# A nanobody against a Streptomyces MvdC/MvdD family ATP grasp protein

Target sequence: MARTVLVVTALEDVTADWVIAALNERGVTVVRVDPADVGPRLSFGFRIGADAPAWSGLLRTESRDVELGEVGAVYHRRPTPFRDRFARLPRQQRDFAAVEARHGLGGVLNDLRSAVYVNRPAAVARAEFKPGQLRRFAELGLRIPATLVTNDLVAARDFAARHPSVVCKTFRGLPPGEDGRAGAIWTQRVHSDDSTTRSR

Starting nanobody, numbered sequentially along the chain: QVQLVESGGGLVQPGGSLRLSCAASGFNFRDIGMSWVRQAPGEGFEWVSSISYRGRTYDGDSAKGRFTTSRDDAKNTLYLQMSNLQPEDTGVYYCATGAARRSVKLLPSWGQGTQVTVSS

This is the structural model for those sequences.
């Protein structure tokens, strides 16, 4: 099993610096991330589908990359709120981008089946996000469309090239704002649905 | 085990420059913020600067405009480039794990220090 610890916190967290050093001394691999860095400093491509009924894929940070399957624990501290990431957008666009990031990136990172969660807030643990719902359906053996959750346009184009028909959906139904690199482009292989595409 | 070894100190005339280095081992340097701290003879510790694990710097009053903190994650090395040195900059300079601001008491691992002396 993977033995990587994902440390989720803000840039300035001296306690996290100490915890990471202590984990390193014990031979534990650590990846440190602030999910609110979504954009050029944090990219991801998470996939699920009928032939792979668990979320898999790569989280790319400035310091290192991690495969989701390698994550054995998630240590939550004080990450920057997504709303602060998008603070320069008008309120409606800011709120929309924050929701898309929380449901997409946050939803997958909160749903790692093989990980022990430490200090996870109760509100996050209670949340029902679509990535977790898709995983539960796939685990029950239900057919789900091939699905990609990403903020990386190259990954989205590769996904669209591999599938004859692709639909991009949003989690809230409003189109993302113009700076809406919220980090959660929901791309599905089409079966029967129409949806609003977040496009450039 | 965390190990920090400072070097690059020495005697320099007022207005001169020095570059301090801190070689780090025993932990994954790229995932951890770092600080520079100094102690003048007979005085307490003064926070000089910090740098986050992603390279954002935070400077104390003594460092602003004169000192530049940087890191090279490939070499596991922290740097302090000091310029326009004055006699009041004399002291022992330490590197420490943690990107603390203002409080050196929260820095559990320190190096041995390197002496910087500024005199004519």
């Amino acid at each position: 099993m993977a033995r990587t610890v994902l440390v989720v916190t803000a840039l300035e967290d001296v306690t996290a610096d100490w915890v990471i050093a202590a984990l390193n001394e014990r031979g534990v691999t650590v990846v440190r991330v602030d999910p609110a860095d979504v954009g050029p400093r944090l990219s991801f491509g998470f996939r699920i589908g009928a032939d792979a009924p668990a979320w898999s894929g790569l989280l790319r940070t400035e310091s290192r990359d991690v495969e989701l399957g390698e994550v054995g624990a998630v240590y939550h501290r004080r990450p920057t709120p997504f709303r602060d990431r998008f603070a320069r957008l008008p309120r409606q666009q800011r709120d929309f981008a924050a929701v898309e990031a929380r449901h997409g990136l946050g939803g997958v990172l909160n749903d790692l089946r093989s990980a022990v969660y430490v200090n996870r807030p109760a509100a996050v643990a209670r949340a029902e996000f679509k990535p977790g719902q898709l995983r539960r359906f796939a685990e029950l053996g239900l057919r789900i469309p091939a699905t990609l959750v990403t903020n990386d346009l190259v990954a989205a184009r590769d996904f669209a090239a591999r599938h004859p028909s692709v639909v991009c959906k949003t989690f809230r139904g409003l189109p993302p704002g113009e700076d809406g690199r919220a980090g959660a482009i929901w791309t599905q292989r089409v079966h029967s649905d129409d949806s609003t595409t977040r496009s450039r | 085990q965390v190990q920090l070894v400072e070097s690059g100190g020495g005697l320099v005339q007022p207005g001169g420059s020095l570059r301090l280095s801190c070689a780090a081992s025993g932990f994954n340097f790229r995932d951890i913020g770092m600080s520079w701290v100094r102690q003048a003879p007979g005085e307490g510790f003064e926070w000089v600067s910090s740098i986050s694990y992603r390279g954002r710097t935070y400077d104390g009053d003594s460092a602003k405009g004169r000192f530049t903190t940087s890191r090279d994650d490939a070499k596991n090395t922290l740097y302090l480039q000091m310029s326009n040195l004055q006699p009041e900059d004399t002291g022992v300079y330490y590197c420490a794990t943690g990107a603390a601001r203002r409080s050196v008491k929260l820095l559990p691992s320190w190096g041995q220090g390197t002496q910087v002396t500024v005199s004519s």

All structures and effects on binding were computed, not measured.

## The three binding loops

The first variant combined F27M and I32Q in CDR1 with Y58R in CDR2, and was expected to weaken the complex. Neither it nor the starting nanobody, which served as the baseline, docked convincingly, so contacts could not explain the difference.

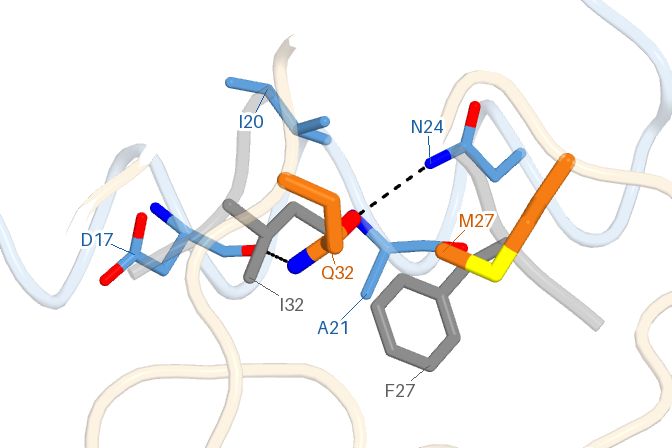
Nanobody substitutions I32Q and F27M with target D17, I20, A21 and N24; old side chains are gray, new ones orange and target residues blue. Here and below, any dashes link polar atoms that lie close in one sampled model; only those that persist from model to model count as bonds in the text.

For F27S, Y53D and P108I, one in each loop, the predicted outcome was a loss of affinity. Two aromatic rings and a rigid proline were replaced, but the binding mode remained undefined.

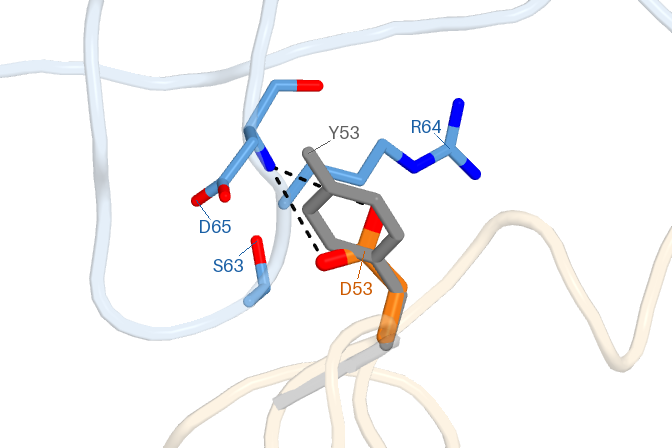
Y53D with target S63, R64 and D65, the old nanobody laid onto the new pose.

Against the baseline, G98S in CDR3 was computed to be negative for binding. It put a small polar side chain in place of flexible glycine and produced no reliable pose.

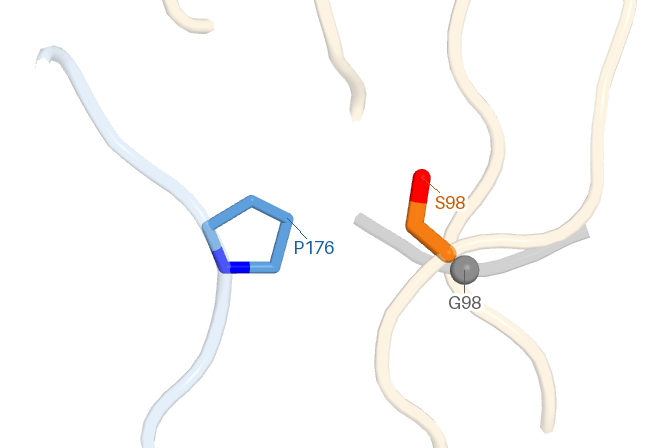
G98S with target P176, the old nanobody laid onto the new pose.

G33Y in CDR1, together with R54V and Y58I in CDR2, was expected to weaken the complex. The variant gained bulk in one loop and lost a positive charge in the other, but its placement was too uncertain to interpret.

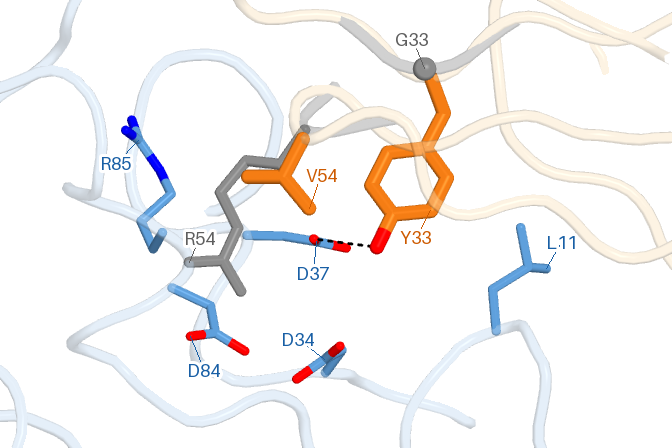
R54V and G33Y with target L11, D34, D37, D84 and R85, the old nanobody laid onto the new pose.

For G98L, the prediction was a loss of affinity, again without dependable contacts. Since both a polar and a hydrophobic replacement fell short, this CDR3 position may have needed the backbone freedom of glycine.

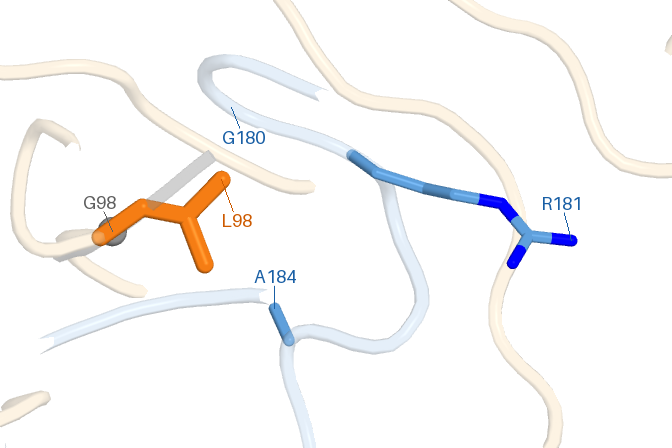
G98L with target G180, R181 and A184, the old nanobody laid onto the new pose.

L107Y, also in CDR3, was computed to bind less well than the baseline. The phenol ring did not settle the nanobody on any site, and the starting sequence remained the baseline.

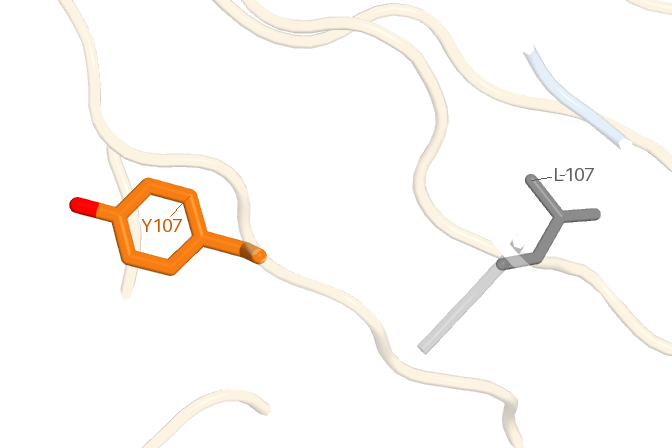
L107Y, the old nanobody laid onto the new pose, with no target residue near enough to draw.

## The CDR1 and CDR2 surface

N28T and D31L in CDR1, combined with Y58R in CDR2, were expected to strengthen the complex. A defined pose now emerged. Nanobody T28 hydrogen-bonded to target N24, partly through backbone. L31 lay against target I20 and V30, hydrophobic neighbors better suited to leucine than to aspartate, and made a backbone hydrogen bond with target R32. R58 rested against target E12 and formed a salt bridge with it.

No single substitution could be credited, and Y58R had also been part of the unsuccessful first variant. All three were carried into the new baseline.

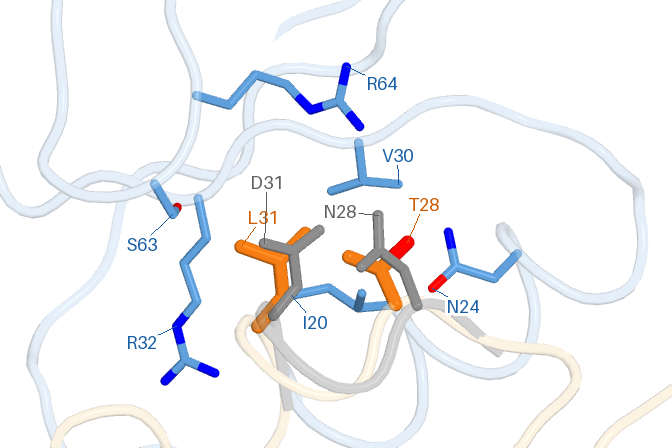
D31L and N28T with target I20, N24, V30, R32, S63 and R64.

For G33A in CDR1, the predicted outcome was a large loss of affinity. Nanobody G33 had made a backbone hydrogen bond with target D17, whereas the alanine variant had no trustworthy pose. Even a methyl group may have crowded this close approach or strained the loop.

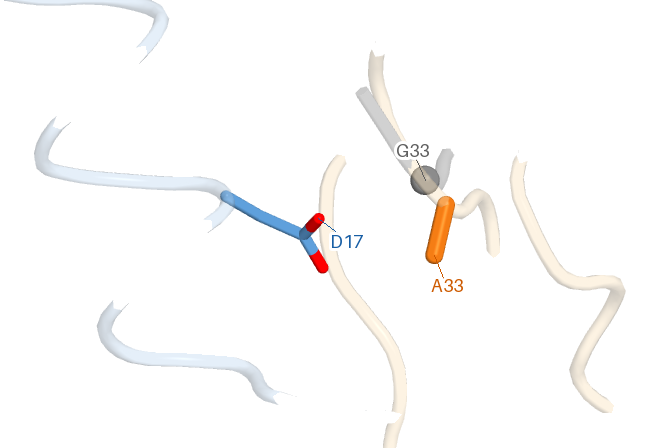
G33A with target D17.

Relative to the baseline, R58D in CDR2 was computed to be negative for binding. The arginine had paired with target E12, and with aspartate the pose became uncertain. Reversing the charge probably turned an attraction into a repulsion.

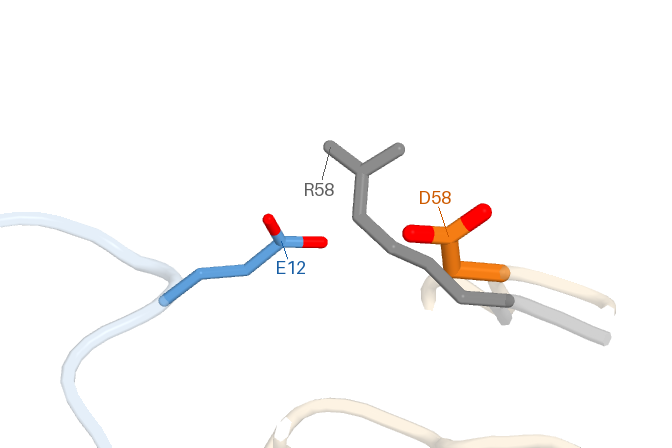
R58D with target E12.

L31W in CDR1 was expected to weaken the complex greatly. Leucine had fitted against target I20 and V30 while bonding through backbone to target R32, but tryptophan gave no clear binding mode. Hydrophobicity alone was apparently insufficient, and the indole was probably too large.

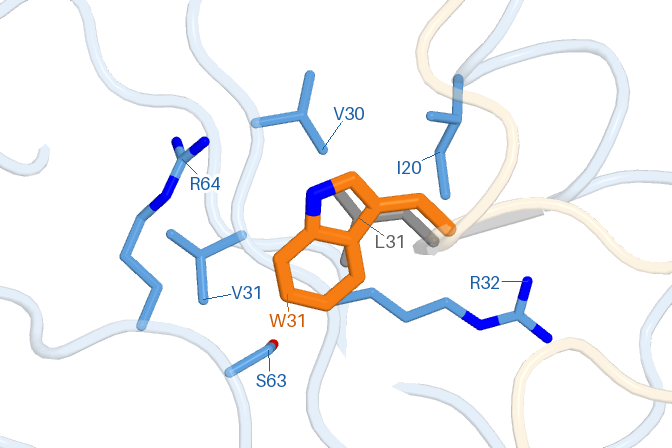
L31W with target I20, V30, V31, R32, S63 and R64.

For L31D and I32F in CDR1 with L106G in CDR3, the prediction was a steep loss of affinity. All three original side chains had packed against the target: L31 against I20 and V30, I32 against D17 and I20, and L106 against V14. The variant respectively charged, enlarged and removed them, and no longer docked reliably. Any of these changes could have contributed, and the baseline was kept.

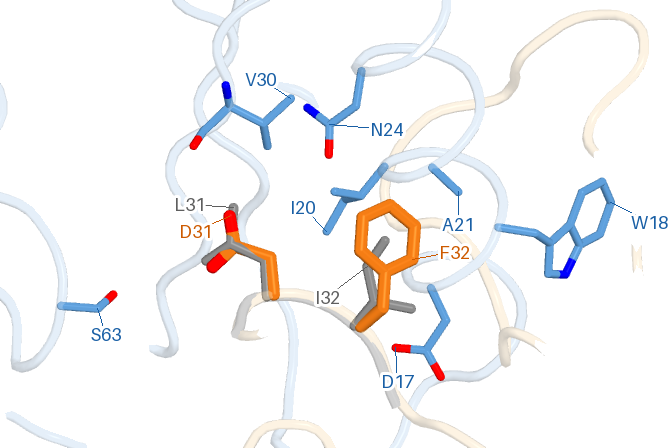
L31D and I32F with target D17, W18, I20, A21, N24, V30 and S63, the variant laid onto the earlier design's pose.

## CDR3 and CDR1 along the target helix

Compared with the baseline, L107F in CDR3 was computed to be strongly positive for binding. Leucine had only grazed target V14, whereas phenylalanine packed against target W18. Nanobody T97 also gained a backbone hydrogen bond with W18. The broad, nonpolar ring probably complemented the indole and helped seat the loop. Tyrosine had not helped here earlier, although it carried a hydroxyl and was tested in a nanobody without a defined pose. L107F joined the baseline.

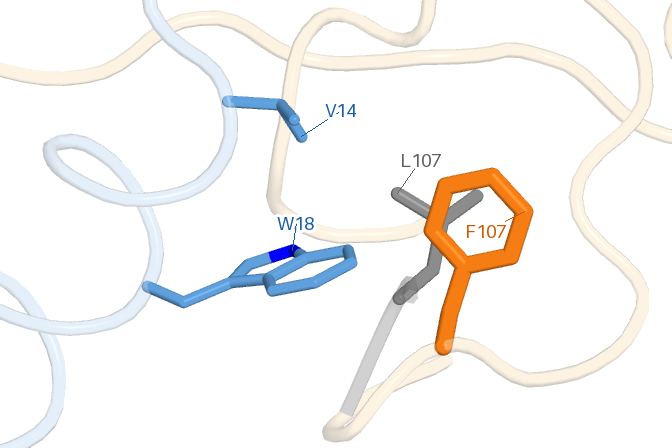
L107F with target V14 and W18.

R30E and G33A in CDR1, together with A99G in CDR3, were expected to weaken the complex greatly. Nanobody R30 had packed against target S63, close to the like charge of target R64, and E30 made only glancing contact with either. Positions 33 and 99 kept their backbone hydrogen bonds with target D17. Elsewhere, nanobody V2 and T97 lost backbone hydrogen bonds with target E25 and W18, respectively, and nanobody R101 lost its salt bridge with target E12.

G33A, already costly alone, was the likeliest cause. Because its bond with D17 survived, the alanine may have acted by disturbing the surrounding fit. The baseline was unchanged.

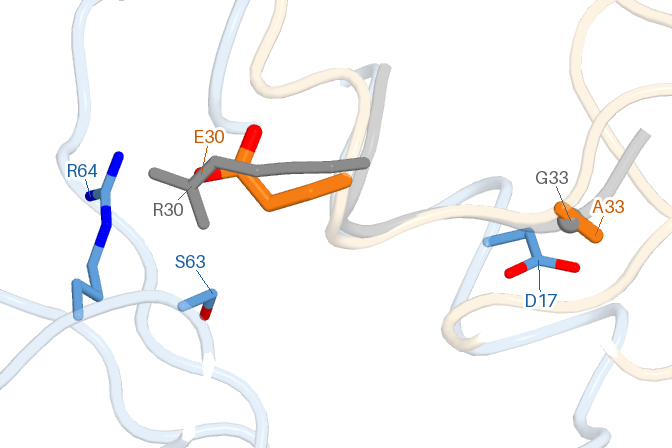
R30E and G33A with target D17, S63 and R64.

For F29I and R30E in CDR1 with A99G in CDR3, the predicted outcome was a gain of affinity. This time E30 formed a salt bridge with target R64, replacing the like-charge pairing, and a backbone hydrogen bond with target N24. Position 29 made no persistent target contact before or after, and G99 retained the backbone bond with target D17.

Neighboring contacts shifted as well. Nanobody F27 gained packing against target E25, T28 against N24, and I32 against A21. In exchange, V2 lost its backbone bond with target E25, T28 lost a hydrogen bond with N24, and L31 no longer packed against I20.

The charge reversal offered a plausible explanation but was never isolated. The preceding variant had shared R30E and A99G, so the contrast lay in keeping G33, introducing I29, or both. All three substitutions entered the baseline.

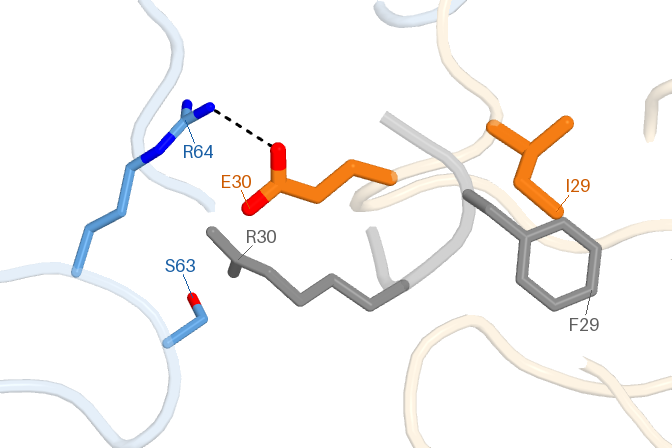
R30E and F29I with target S63 and R64.

L31D in CDR1, with A100G and F107Y in CDR3, was computed to bind far less well than the baseline. The nanobody adopted a different pose. L31 had packed against target V30 and R32, with a backbone bond to the latter, but D31 merely brushed target L11. Position 100 exchanged a faint contact with target V14 for equally faint ones with L11 and S63. Y107 found no steady partner, whereas F107 had packed against target W18. Adding polarity at two hydrophobic contacts probably dislodged the nanobody, though the individual effects could not be separated.

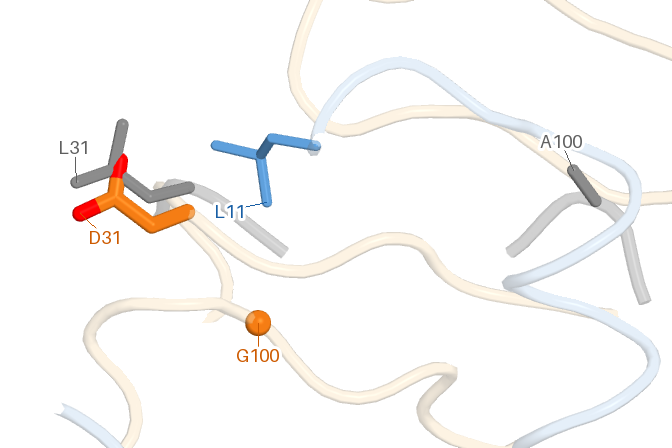
L31D and A100G with target L11, the old nanobody laid onto the new pose.

## The assembled interface

The best design carried N28T, F29I, R30E, D31L, Y58R, A99G and L107F. It was predicted to bind far better than the starting nanobody, with moderate confidence in the modelled interface.

Final sequence: QVQLVESGGGLVQPGGSLRLSCAASGFTIELIGMSWVRQAPGEGFEWVSSISYRGRTRDGDSAKGRFTTSRDDAKNTLYLQMSNLQPEDTGVYYCATGGARRSVKLFPSWGQGTQVTVSS

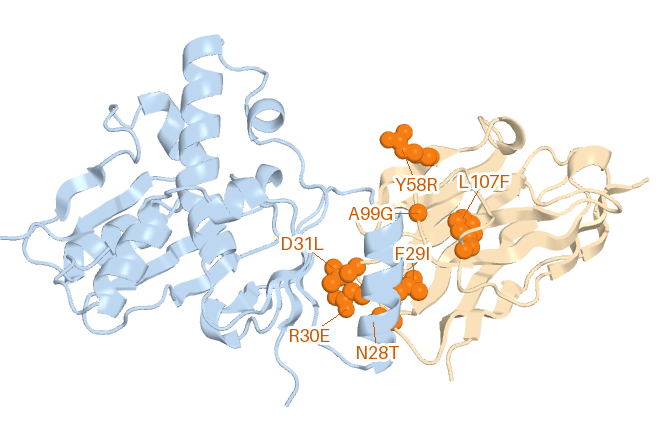
The final complex, with the target pale blue, the nanobody pale orange and side chains that differ from the start as orange spheres.

## What the target asks of a binder

The predictions favored close packing along the target helix bearing D17, W18, I20, A21, N24 and E25. Phenylalanine at nanobody position 107 had the clearest support, meeting target W18 alongside nanobody L106 and P108. In CDR1, the preferred arrangement placed a medium-sized hydrophobic leucine at 31 against target V30 and R32, isoleucine at 32 against the helix, and glycine at 33 beside target D17. Nanobody G99 also bonded through backbone to D17, and T28 to target N24.

Around this core, the models favored complementary charges: a positive residue at nanobody position 58 for target E12 and, less certainly, a negative one at 30 for target R64. Nanobody S52, Y53, R54 and R56 covered target L11, and R54 paired with target D37 and E62 despite the nearby positive charge of target R41. These CDR2 contacts were not tested individually.

The predictions argued against side chains at glycine 33, tryptophan at 31 and aspartate at 58. Aspartate at 31, tyrosine at 107 and replacements for G98 were also disfavored, on weaker evidence from combined substitutions or uncertain poses.